Q: What is the target, and where does the binder sit on it?

A: It is a MarR family transcriptional regulator from Mycobacteroides. The binder, an antibody Fv, covers a largely helical site that also takes in loop and strand residues.

Q: Here are the sequences.

Target: MAYESFTPGQKVLIEGMGDWVELALVHWHVQQSDPKAPLSTVQRNTLTLIRSLTDDGLFELGSYPPSASGFVRASDTEGALGQIADAYVNHFADGEWERKWLLNITPKGEQMAQPFMEAYRREWDAQSSE

Starting Fv: VH: QVQLQESGPGLVKPSETLSLTCTVSGFSIRFTYVHWVRQAPGKGLEWLGVIFNTSLTHYNTPFTSRLTISVDTSKNQFSLKLSSVTAADTAVYYCAREFLFSLDHWGQGTLVTVSS VL: EIVLTQSPDFQSVTPKEKVTITCRASQSVRKILHWYQQKPDQSPKLLIKHISQLASGIPSRFSGSGSGTDFTLTINSLEAEDAATYYCQQQQLMSWTFGQGTKLEIK

This is the structural model for those sequences.
């Protein structure tokens, strides 16, 4: 299965296997899946994806504030999603939304990502051995 | 085969801008991360920054005011510009491809000396 | 920022010896810890990825292990060609750091 045919959610799952995922990267993957879509459509789809990833237990939503030693899980996921929606939709040009909020993959998310990461690795190994 | 090749002037005067190019082949530039790493003579590896596609960049904190990494996808070329150089910027500069979170292919490196 | 501290900085070793190099992180590292080998006057080469996975073409005498903040690179039955400097590396929020390096020389 070719990486280019993976959904934005599957690509975000792969990204989460290596690092916390910034909202800018989620937005980017959604945008790349429909490059001609207007911004409002990309934003709606991005917010829907974030909700799905958190509701399905695949990622935790949180942040990395300057005073913390690592990822800090949001205590109120719905409240955090509301703050994201406001910053991302109503203050898009400010760019504050890009790196402030993070998705941290869960063990369930890692299990879900594994077959896609393996398929992606095999695709690249085949190309590199030519 | 996957290949990366650094090029640019080997000598740069203090206070000027160091400018290097990394030409790549054998992989899709739009779906991989490309990094710049340098090594001062006799010293260890120092990560400078990364670019993904045309717009997603992160720079090592000491360099954020002086460093620009960019890409020309039509030429399969990455560029590094480091402004206001001093002798401390003398180093071998490498570009390297990131695949699945590791630098699996490196260029051969190019020495840049900052001297009057 | 995570700081990686390697031990030792330098070690003089005998062929066929088992050699262990350590890398300690200032904060817990998830799964992105890699090892690179750099021979004199050469580019670095990926040696071990994701803590314990050998990179393509790397001999089985190399192995990696660890978790949390403590990681090791082991060379079982050292060969003369393994004389090199070894670096650990991690990533957090797309920000990469390398350890200071461990130089191995053959006696």
């Amino acid at each position: 299965m070719a990486y280019e045919s993976f959904t934005p959610g599957q690509k975000v799952l792969i990204e989460g296997m290596g690092d916390w995922v910034e909202l800018a990267l989620v937005h980017w993957h959604v945008q790349q899946s429909d490059p001609k879509a207007p911004l409002s459509t990309v934003q709606r789809n991005t917010l829907t994806l974030i909700r799905s990833l958190t509701d399905d237990g695949l990622f935790e939503l949180g942040s990395y504030p300057p005073s913390a030693s690592g990822f800090v899980r949001a205590s109120d996921t719905e409240g955090a999603l509301g703050q994201i929606a406001d910053a991302y939709v109503n203050h898009f040009a400010d760019g504050e939304w890009e790196r402030k909020w993070l998705l941290n993959i869960t063990p369930k998310g890692e299990q879900m990502a594994q077959p896609f990461m393996e398929a992606y690795r095999r695709e690249w190994d085949a190309q590199s051995s030519e | 085969q996957v290949q990366l090749q650094e090029s640019g002037p080997g000598l740069v005067k203090p206070s000027e801008t160091l400018s290097l190019t990394c030409t790549v082949s054998g992989f899709s530039i739009r779906f991989t991360y490309v990094h710049w790493v340098r090594q001062a003579p006799g010293k260890g590896l120092e990560w400078l920054g990364v670019i993904f596609n045309t717009s997603l960049t992160h720079y090592n904190t000491p360099f954020t005011s002086r460093l620009t990494i960019s890409v020309d996808t039509s030429k399969n070329q990455f560029s590094l510009k480091l402004s206001s150089v001093t002798a401390a910027d003398t180093a071998v500069y490498y570009c390297a491809r990131e695949f699945l979170f590791s630098l699996d292919h490196w260029g051969q490196g190019t020495l840049v000396t900052v001297s009057s | 920022e995570i700081v990686l501290t390697q031990s030792p900085d330098f070690q003089s070793v005998t062929p066929k010896e088992k050699v262990t190099i350590t890398c300690r992180a200032s904060q817990s590292v998830r799964k992105i810890l890699h090892w690179y080998q750099q021979k004199p006057d050469q580019s670095p080469k990926l040696l071990i990825k994701h803590i314990s996975q050998l990179a393509s073409g790397i001999p089985s005498r190399f192995s990696g292990s660890g978790s949390g903040t403590d990681f090791t690179l082991t060379i079982n039955s050292l060969e003369a060609e393994d004389a090199a400097t070894y670096y650990c590396q991690q990533q957090q929020l797309m920000s990469w750091t390398f350890g200071q390096g461990t130089k191995l020389e053959i006696k």

How should I read your answers?

A: All structures and outcomes come from computation, and none from experiment. HC and LC mark the antibody's heavy and light chains, and unmarked residues are the target's. Numbering is sequential along each chain.

Q: Take F to H at position 99 of HC, where the phenylalanine lies against Y120, R121 and W124. Would this mutant bind more weakly than the start, or more strongly?

A: Far more weakly, by prediction. Histidine keeps Y120 and W124 but loses R121, and the hydrogen bond from LC Q92 to Y64 also goes. A smaller, more polar ring probably covers this patch poorly. The start remains the running best.

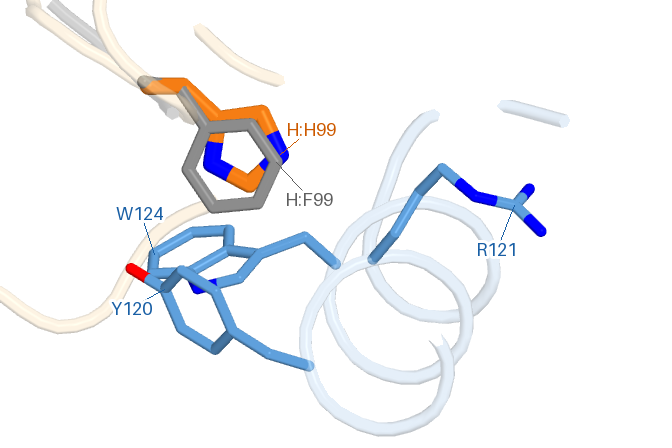
F to H at HC position 99 beside Y120, R121 and W124, with the old side chain gray, the new one orange and target residues blue. Each close-up shows one of several predicted models, with close polar atoms joined by dashes; a bond that most other predictions lack is treated as absent in the text.

Q: HC F101 rests on E15, M17 and G18. Does F to L at position 101 retain, exceed or fall short of the running best's binding?

A: It is predicted to fall far short. The mutant cannot be placed reliably on the target, so its contacts are unknown. Perhaps a branched side chain cannot replace a flat ring against the exposed backbone at G18.

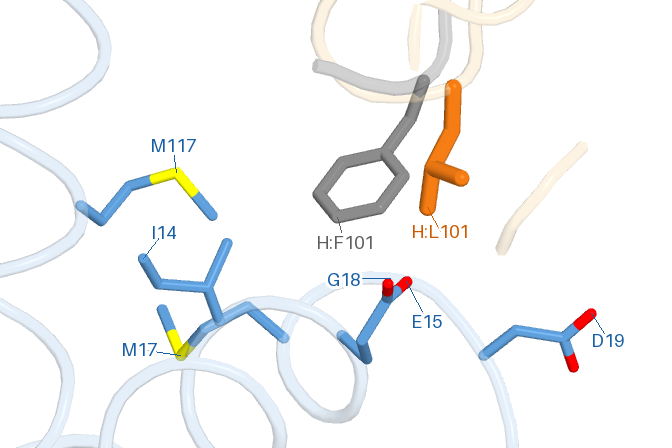
F to L at HC position 101, with target E15, M17 and G18.

Q: LC Q92 touches W20 and hydrogen bonds to Y64. Does Q to M at position 92 weaken or strengthen the grip?

A: Neither, the modelled grip is essentially unchanged. Methionine lies against both rings, while LC L93 loses touch with Y64. The nonpolar contact may make up for the missing hydrogen bond. A tie leaves the running best as it is.

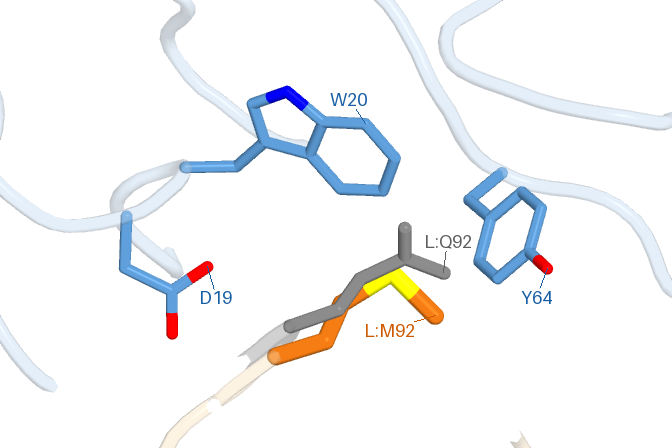
Q to M at LC position 92, with target W20 and Y64.

Q: Would Q to R at position 92 of LC, replacing that same partner of W20 and Y64, disrupt binding?

A: No, predicted binding looks undisturbed. Arginine keeps only W20, LC L93 again leaves Y64, and LC M94 loses its backbone hydrogen bond to D19. The glutamine's bond to Y64 seems dispensable.

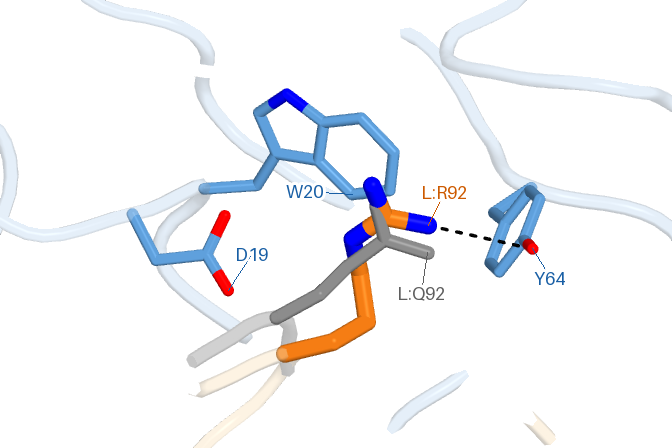
Q to R at LC position 92, with target D19, W20 and Y64.

Q: HC F31 contacts Y3 and E4, and its backbone hydrogen bonds to Y120. How does F to Y at position 31 change binding?

A: It leaves computed binding about as it is. Tyrosine keeps Y3 and E4 and adds W28, and HC H58 gains a hydrogen bond to E22. The bond to Y120 goes, as does the contact of HC F99 with R121, so gains and losses may cancel.

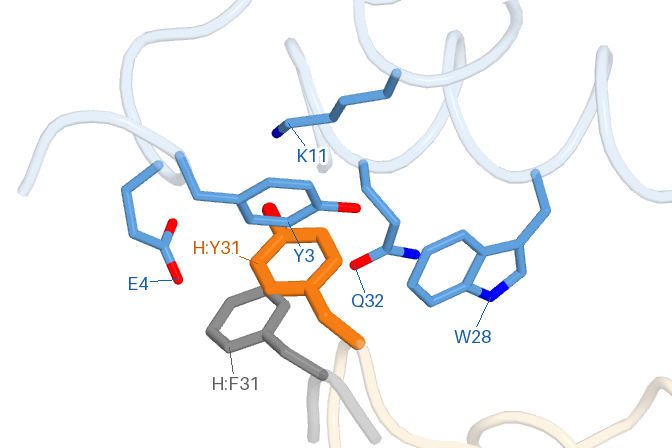
F to Y at HC position 31, with target Y3, E4 and W28.

Q: LC I32 sits against G18. Will the target be bound less tightly after I to R at position 32?

A: Yes, less tightly, the prediction says. Arginine touches G18 and D19 and hydrogen bonds to the G18 backbone, but the salt bridge from LC K31 to E110 and the bond from LC Q92 to Y64 disappear. Accommodating a long, charged side chain may cost its neighbours more than it adds.

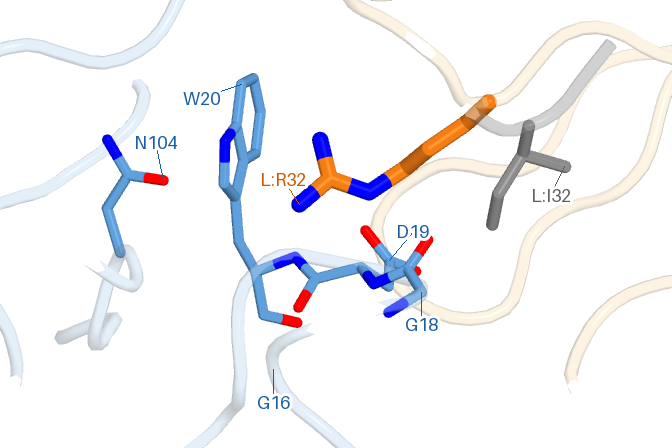
I to R at LC position 32, with target G18, D19 and W20.

Q: Back to the HC ring on E15, M17 and G18. Would F to Y at position 101 make binding weaker than the running best's, or stronger?

A: Weaker is the prediction. Tyrosine hydrogen bonds to the I14 backbone and touches M17, G18 and M117, but no longer E15, while LC L93 picks up E22. The new bond may not repay the cost of taking a hydroxyl out of water.

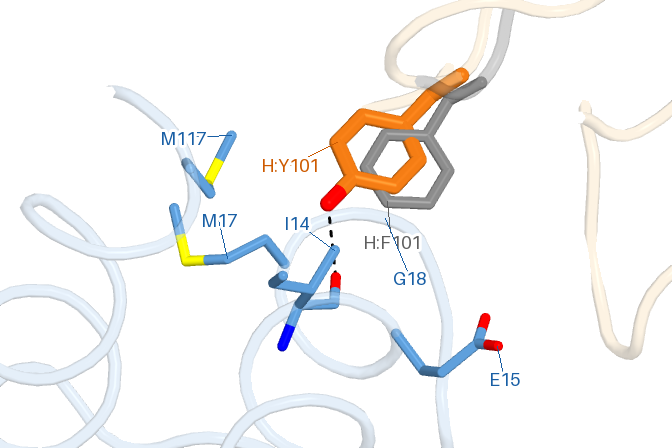
F to Y at HC position 101, with target I14, M17, G18 and M117.

Q: And with F to M at position 101 of HC, on that same patch, is binding retained, exceeded or reduced?

A: Greatly reduced, in the model, and no dependable arrangement of the complex emerges. Methionine is hydrophobic and flexible, yet fares like leucine. Since tyrosine costs less than either, the position appears to need an aromatic ring, preferably an unsubstituted one.

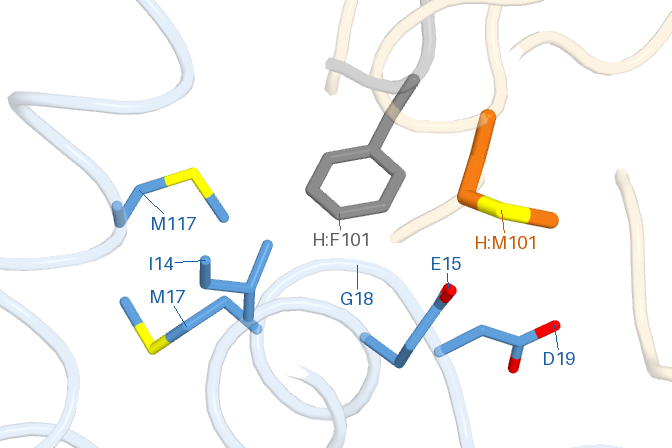
F to M at HC position 101, with target E15, M17 and G18.

Q: Does F to N at position 31 of HC weaken or strengthen the grip? That removes the ring lying on Y3 and E4.

A: It strengthens the predicted grip, and this mutant becomes the running best. Asparagine touches only Y3, and HC H58 gains a hydrogen bond to E22. That bond also appears with tyrosine, to no net benefit, so the contacts do not explain the gain. A small polar residue may simply fit here more easily than either ring.

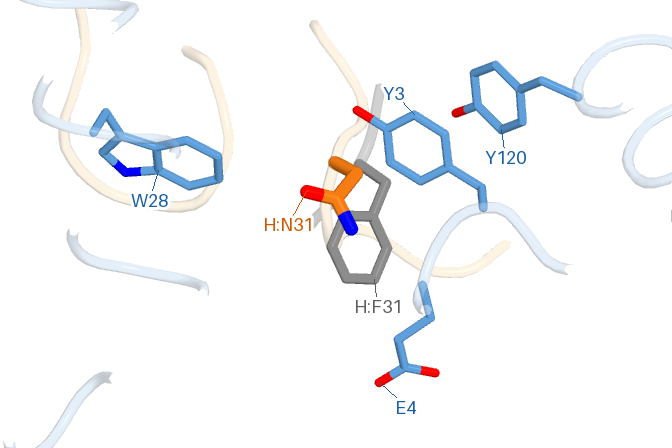
F to N at HC position 31, with target Y3, E4 and Y120.

Q: HC T57 hydrogen bonds to R99 through its backbone. With HC N31 carried forward, would T to V at position 57 disrupt binding?

A: No, modelled binding looks undisturbed. Valine keeps the bond, and HC L56 gains contact with W28. A backbone bond has no obvious need for threonine's hydroxyl, which probably explains the tolerance.

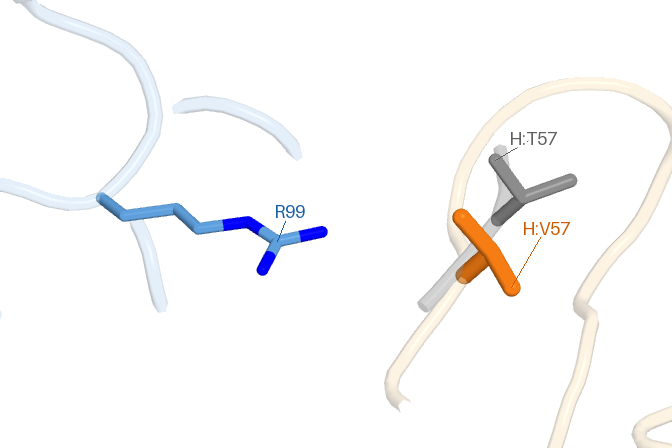
T to V at HC position 57, with target R99.

Q: HC F99 lies against Y120, R121 and W124. Briefly, what does F to W at position 99 do to binding?

A: It erodes predicted binding severely. Tryptophan keeps Y120 and W124 but loses R121, just as histidine does. With a larger and a smaller ring both faring badly, the site seems closely matched to phenylalanine's size and nonpolar character.

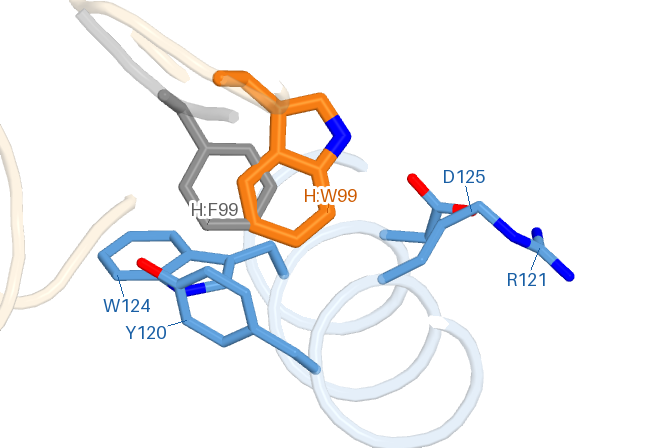
F to W at HC position 99, with target Y120, R121 and W124.

Q: In the running best, HC F52 touches L25, W28 and H29. Will the target be held less tightly after F to Y at position 52?

A: No, about equally tightly, as computed. Tyrosine meets the same residues, suggesting that the ring does the work and the hydroxyl, unlike at HC position 101, is easily accommodated.

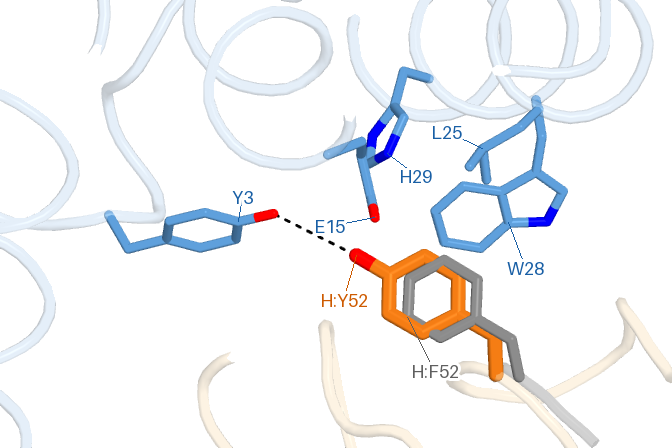
F to Y at HC position 52, with target L25, W28 and H29.

Q: HC R97 leans on W124. Would R to M at position 97 give weaker binding than the running best, or stronger?

A: Stronger, by prediction, and this mutant is the new running best. Methionine still meets W124, while HC V2 gains contact with S128, HC F27 with Q127 and HC Y33 with E15. In exchange, HC F52 leaves L25, HC F101 leaves E15, and HC T57 loses its bond to R99. An uncharged side chain may suit the tryptophan here and let its helix settle against the heavy chain.

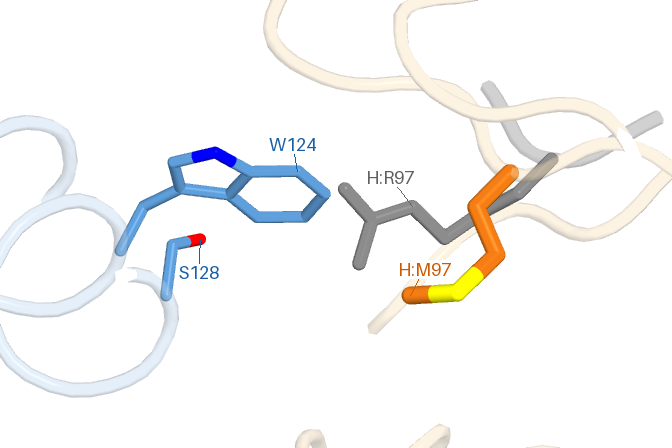
R to M at HC position 97, with target W124 and S128.

Q: So HC now carries N31 and M97. Its N53 contacts the target's W28. Does N to G at position 53 retain, exceed or fall short of that design's binding?

A: It is expected to retain it. Glycine only grazes W28, but HC R30 gains a hydrogen bond to Q32, HC F52 regains L25, and HC L56 reaches A24. These neighbours may compensate for the missing side chain.

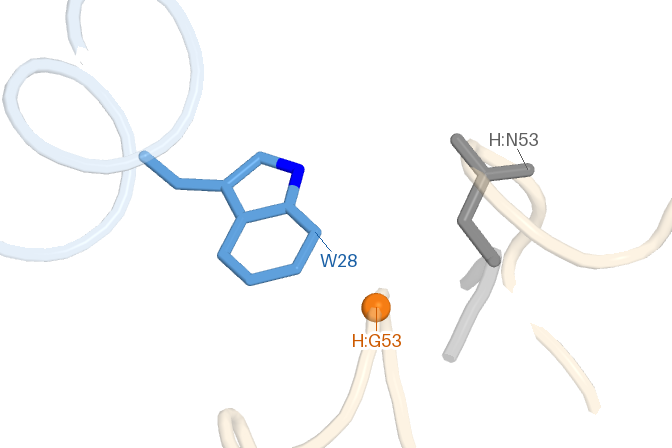
N to G at HC position 53, with target W28.

Q: LC M94 makes a backbone hydrogen bond to D19. Does M to G at position 94 loosen or tighten the grip?

A: Neither, the predicted grip is much the same. Glycine keeps the bond, so the side chain probably matters little. Elsewhere HC F52 regains L25 and HC T57 its bond to R99, while LC Q27 loses a hydrogen bond to Y64.

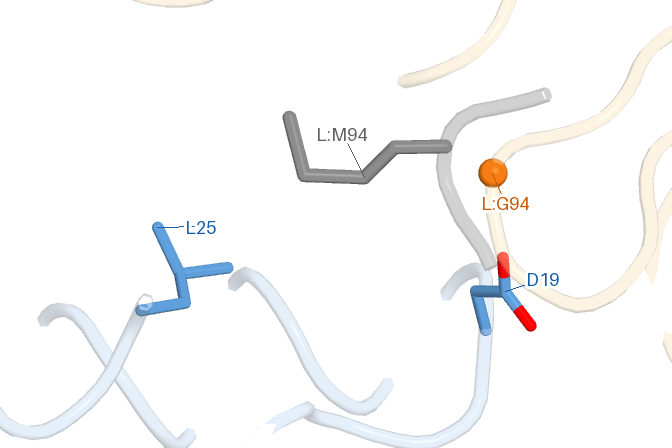
M to G at LC position 94, with target D19 and L25.

Q: HC Y33 both touches E15 and hydrogen bonds to it. Would Y to K at position 33 disrupt binding?

A: No, computed binding holds steady. Lysine forms a salt bridge with E15, apparently a fair trade for tyrosine's interactions. HC F52 and HC F101 also regain L25 and E15 respectively, and LC Q91 bonds to D19, without a net advantage.

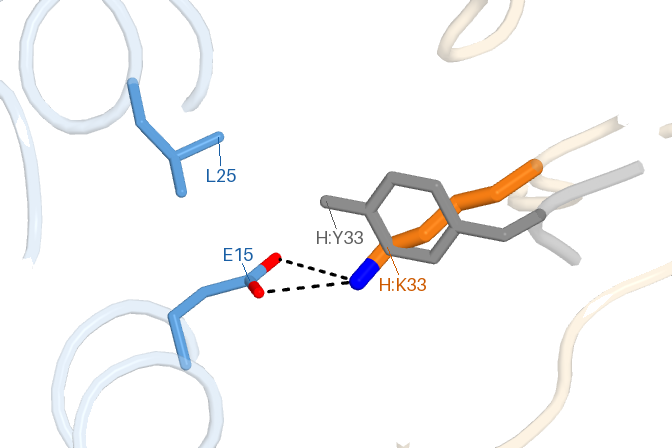
Y to K at HC position 33, with target E15 and L25.

Q: How does I to Y at position 32 of LC, replacing the isoleucine against G18, change binding?

A: It leaves predicted binding about level, though the antibody shifts on the target. Tyrosine meets M17 and M117 and hydrogen bonds to Q114. The heavy chain gains contacts with W28, L25 and R99, but HC V2 leaves S128, HC F27 leaves Q127, and HC R30 loses a salt bridge with E4. The shift seems to trade one set of contacts for another.

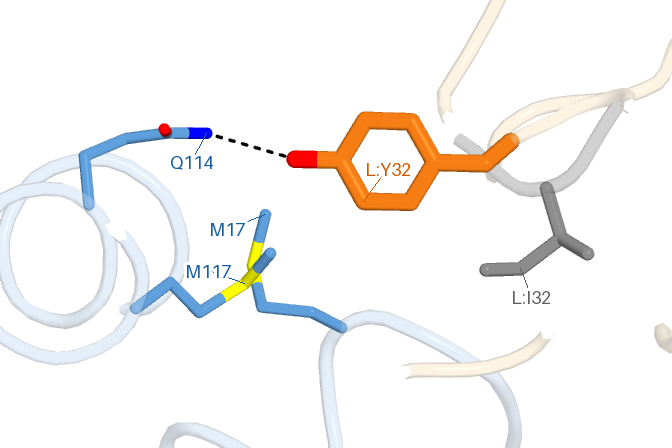
I to Y at LC position 32, with the old binder laid onto the new pose beside target M17, Q114 and M117.

Q: Which design is best overall?

A: The one combining F to N at position 31 and R to M at position 97, both in HC. It is predicted to bind far better than the start, and its interface is modelled with confidence.

Its sequence is: VH: QVQLQESGPGLVKPSETLSLTCTVSGFSIRNTYVHWVRQAPGKGLEWLGVIFNTSLTHYNTPFTSRLTISVDTSKNQFSLKLSSVTAADTAVYYCAMEFLFSLDHWGQGTLVTVSS VL: EIVLTQSPDFQSVTPKEKVTITCRASQSVRKILHWYQQKPDQSPKLLIKHISQLASGIPSRFSGSGSGTDFTLTINSLEAEDAATYYCQQQQLMSWTFGQGTKLEIK

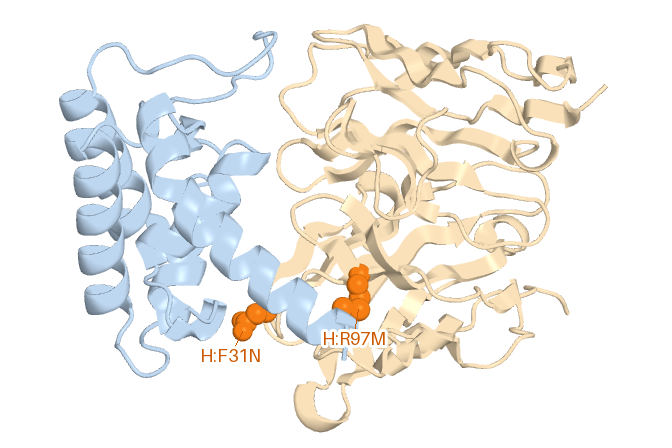
The whole final complex, with the target pale blue, the binder pale orange and the side chains that differ from the start as orange spheres.

Q: What does this target want from a binder?

A: The predictions favor phenylalanine at two positions in the third HC binding loop: 99, against Y120, R121 and W124, and 101, against M17 and G18. They prefer methionine to arginine at HC 97, beside W124, and asparagine to phenylalanine or tyrosine at HC 31, beside Y3. The light chain adds backbone bonds to D19, packing on W20 and a salt bridge with E110.

They allow some latitude at HC 33, 52, 53 and 57 and at LC 92 and 94, often where a ring, a backbone bond or a partner for E15 survives. They argue against histidine or tryptophan at HC 99, against leucine, methionine and, less sharply, tyrosine at HC 101, and against arginine at LC 32, where isoleucine or tyrosine serves. An added hydrogen bond alone is no assurance of better predicted binding.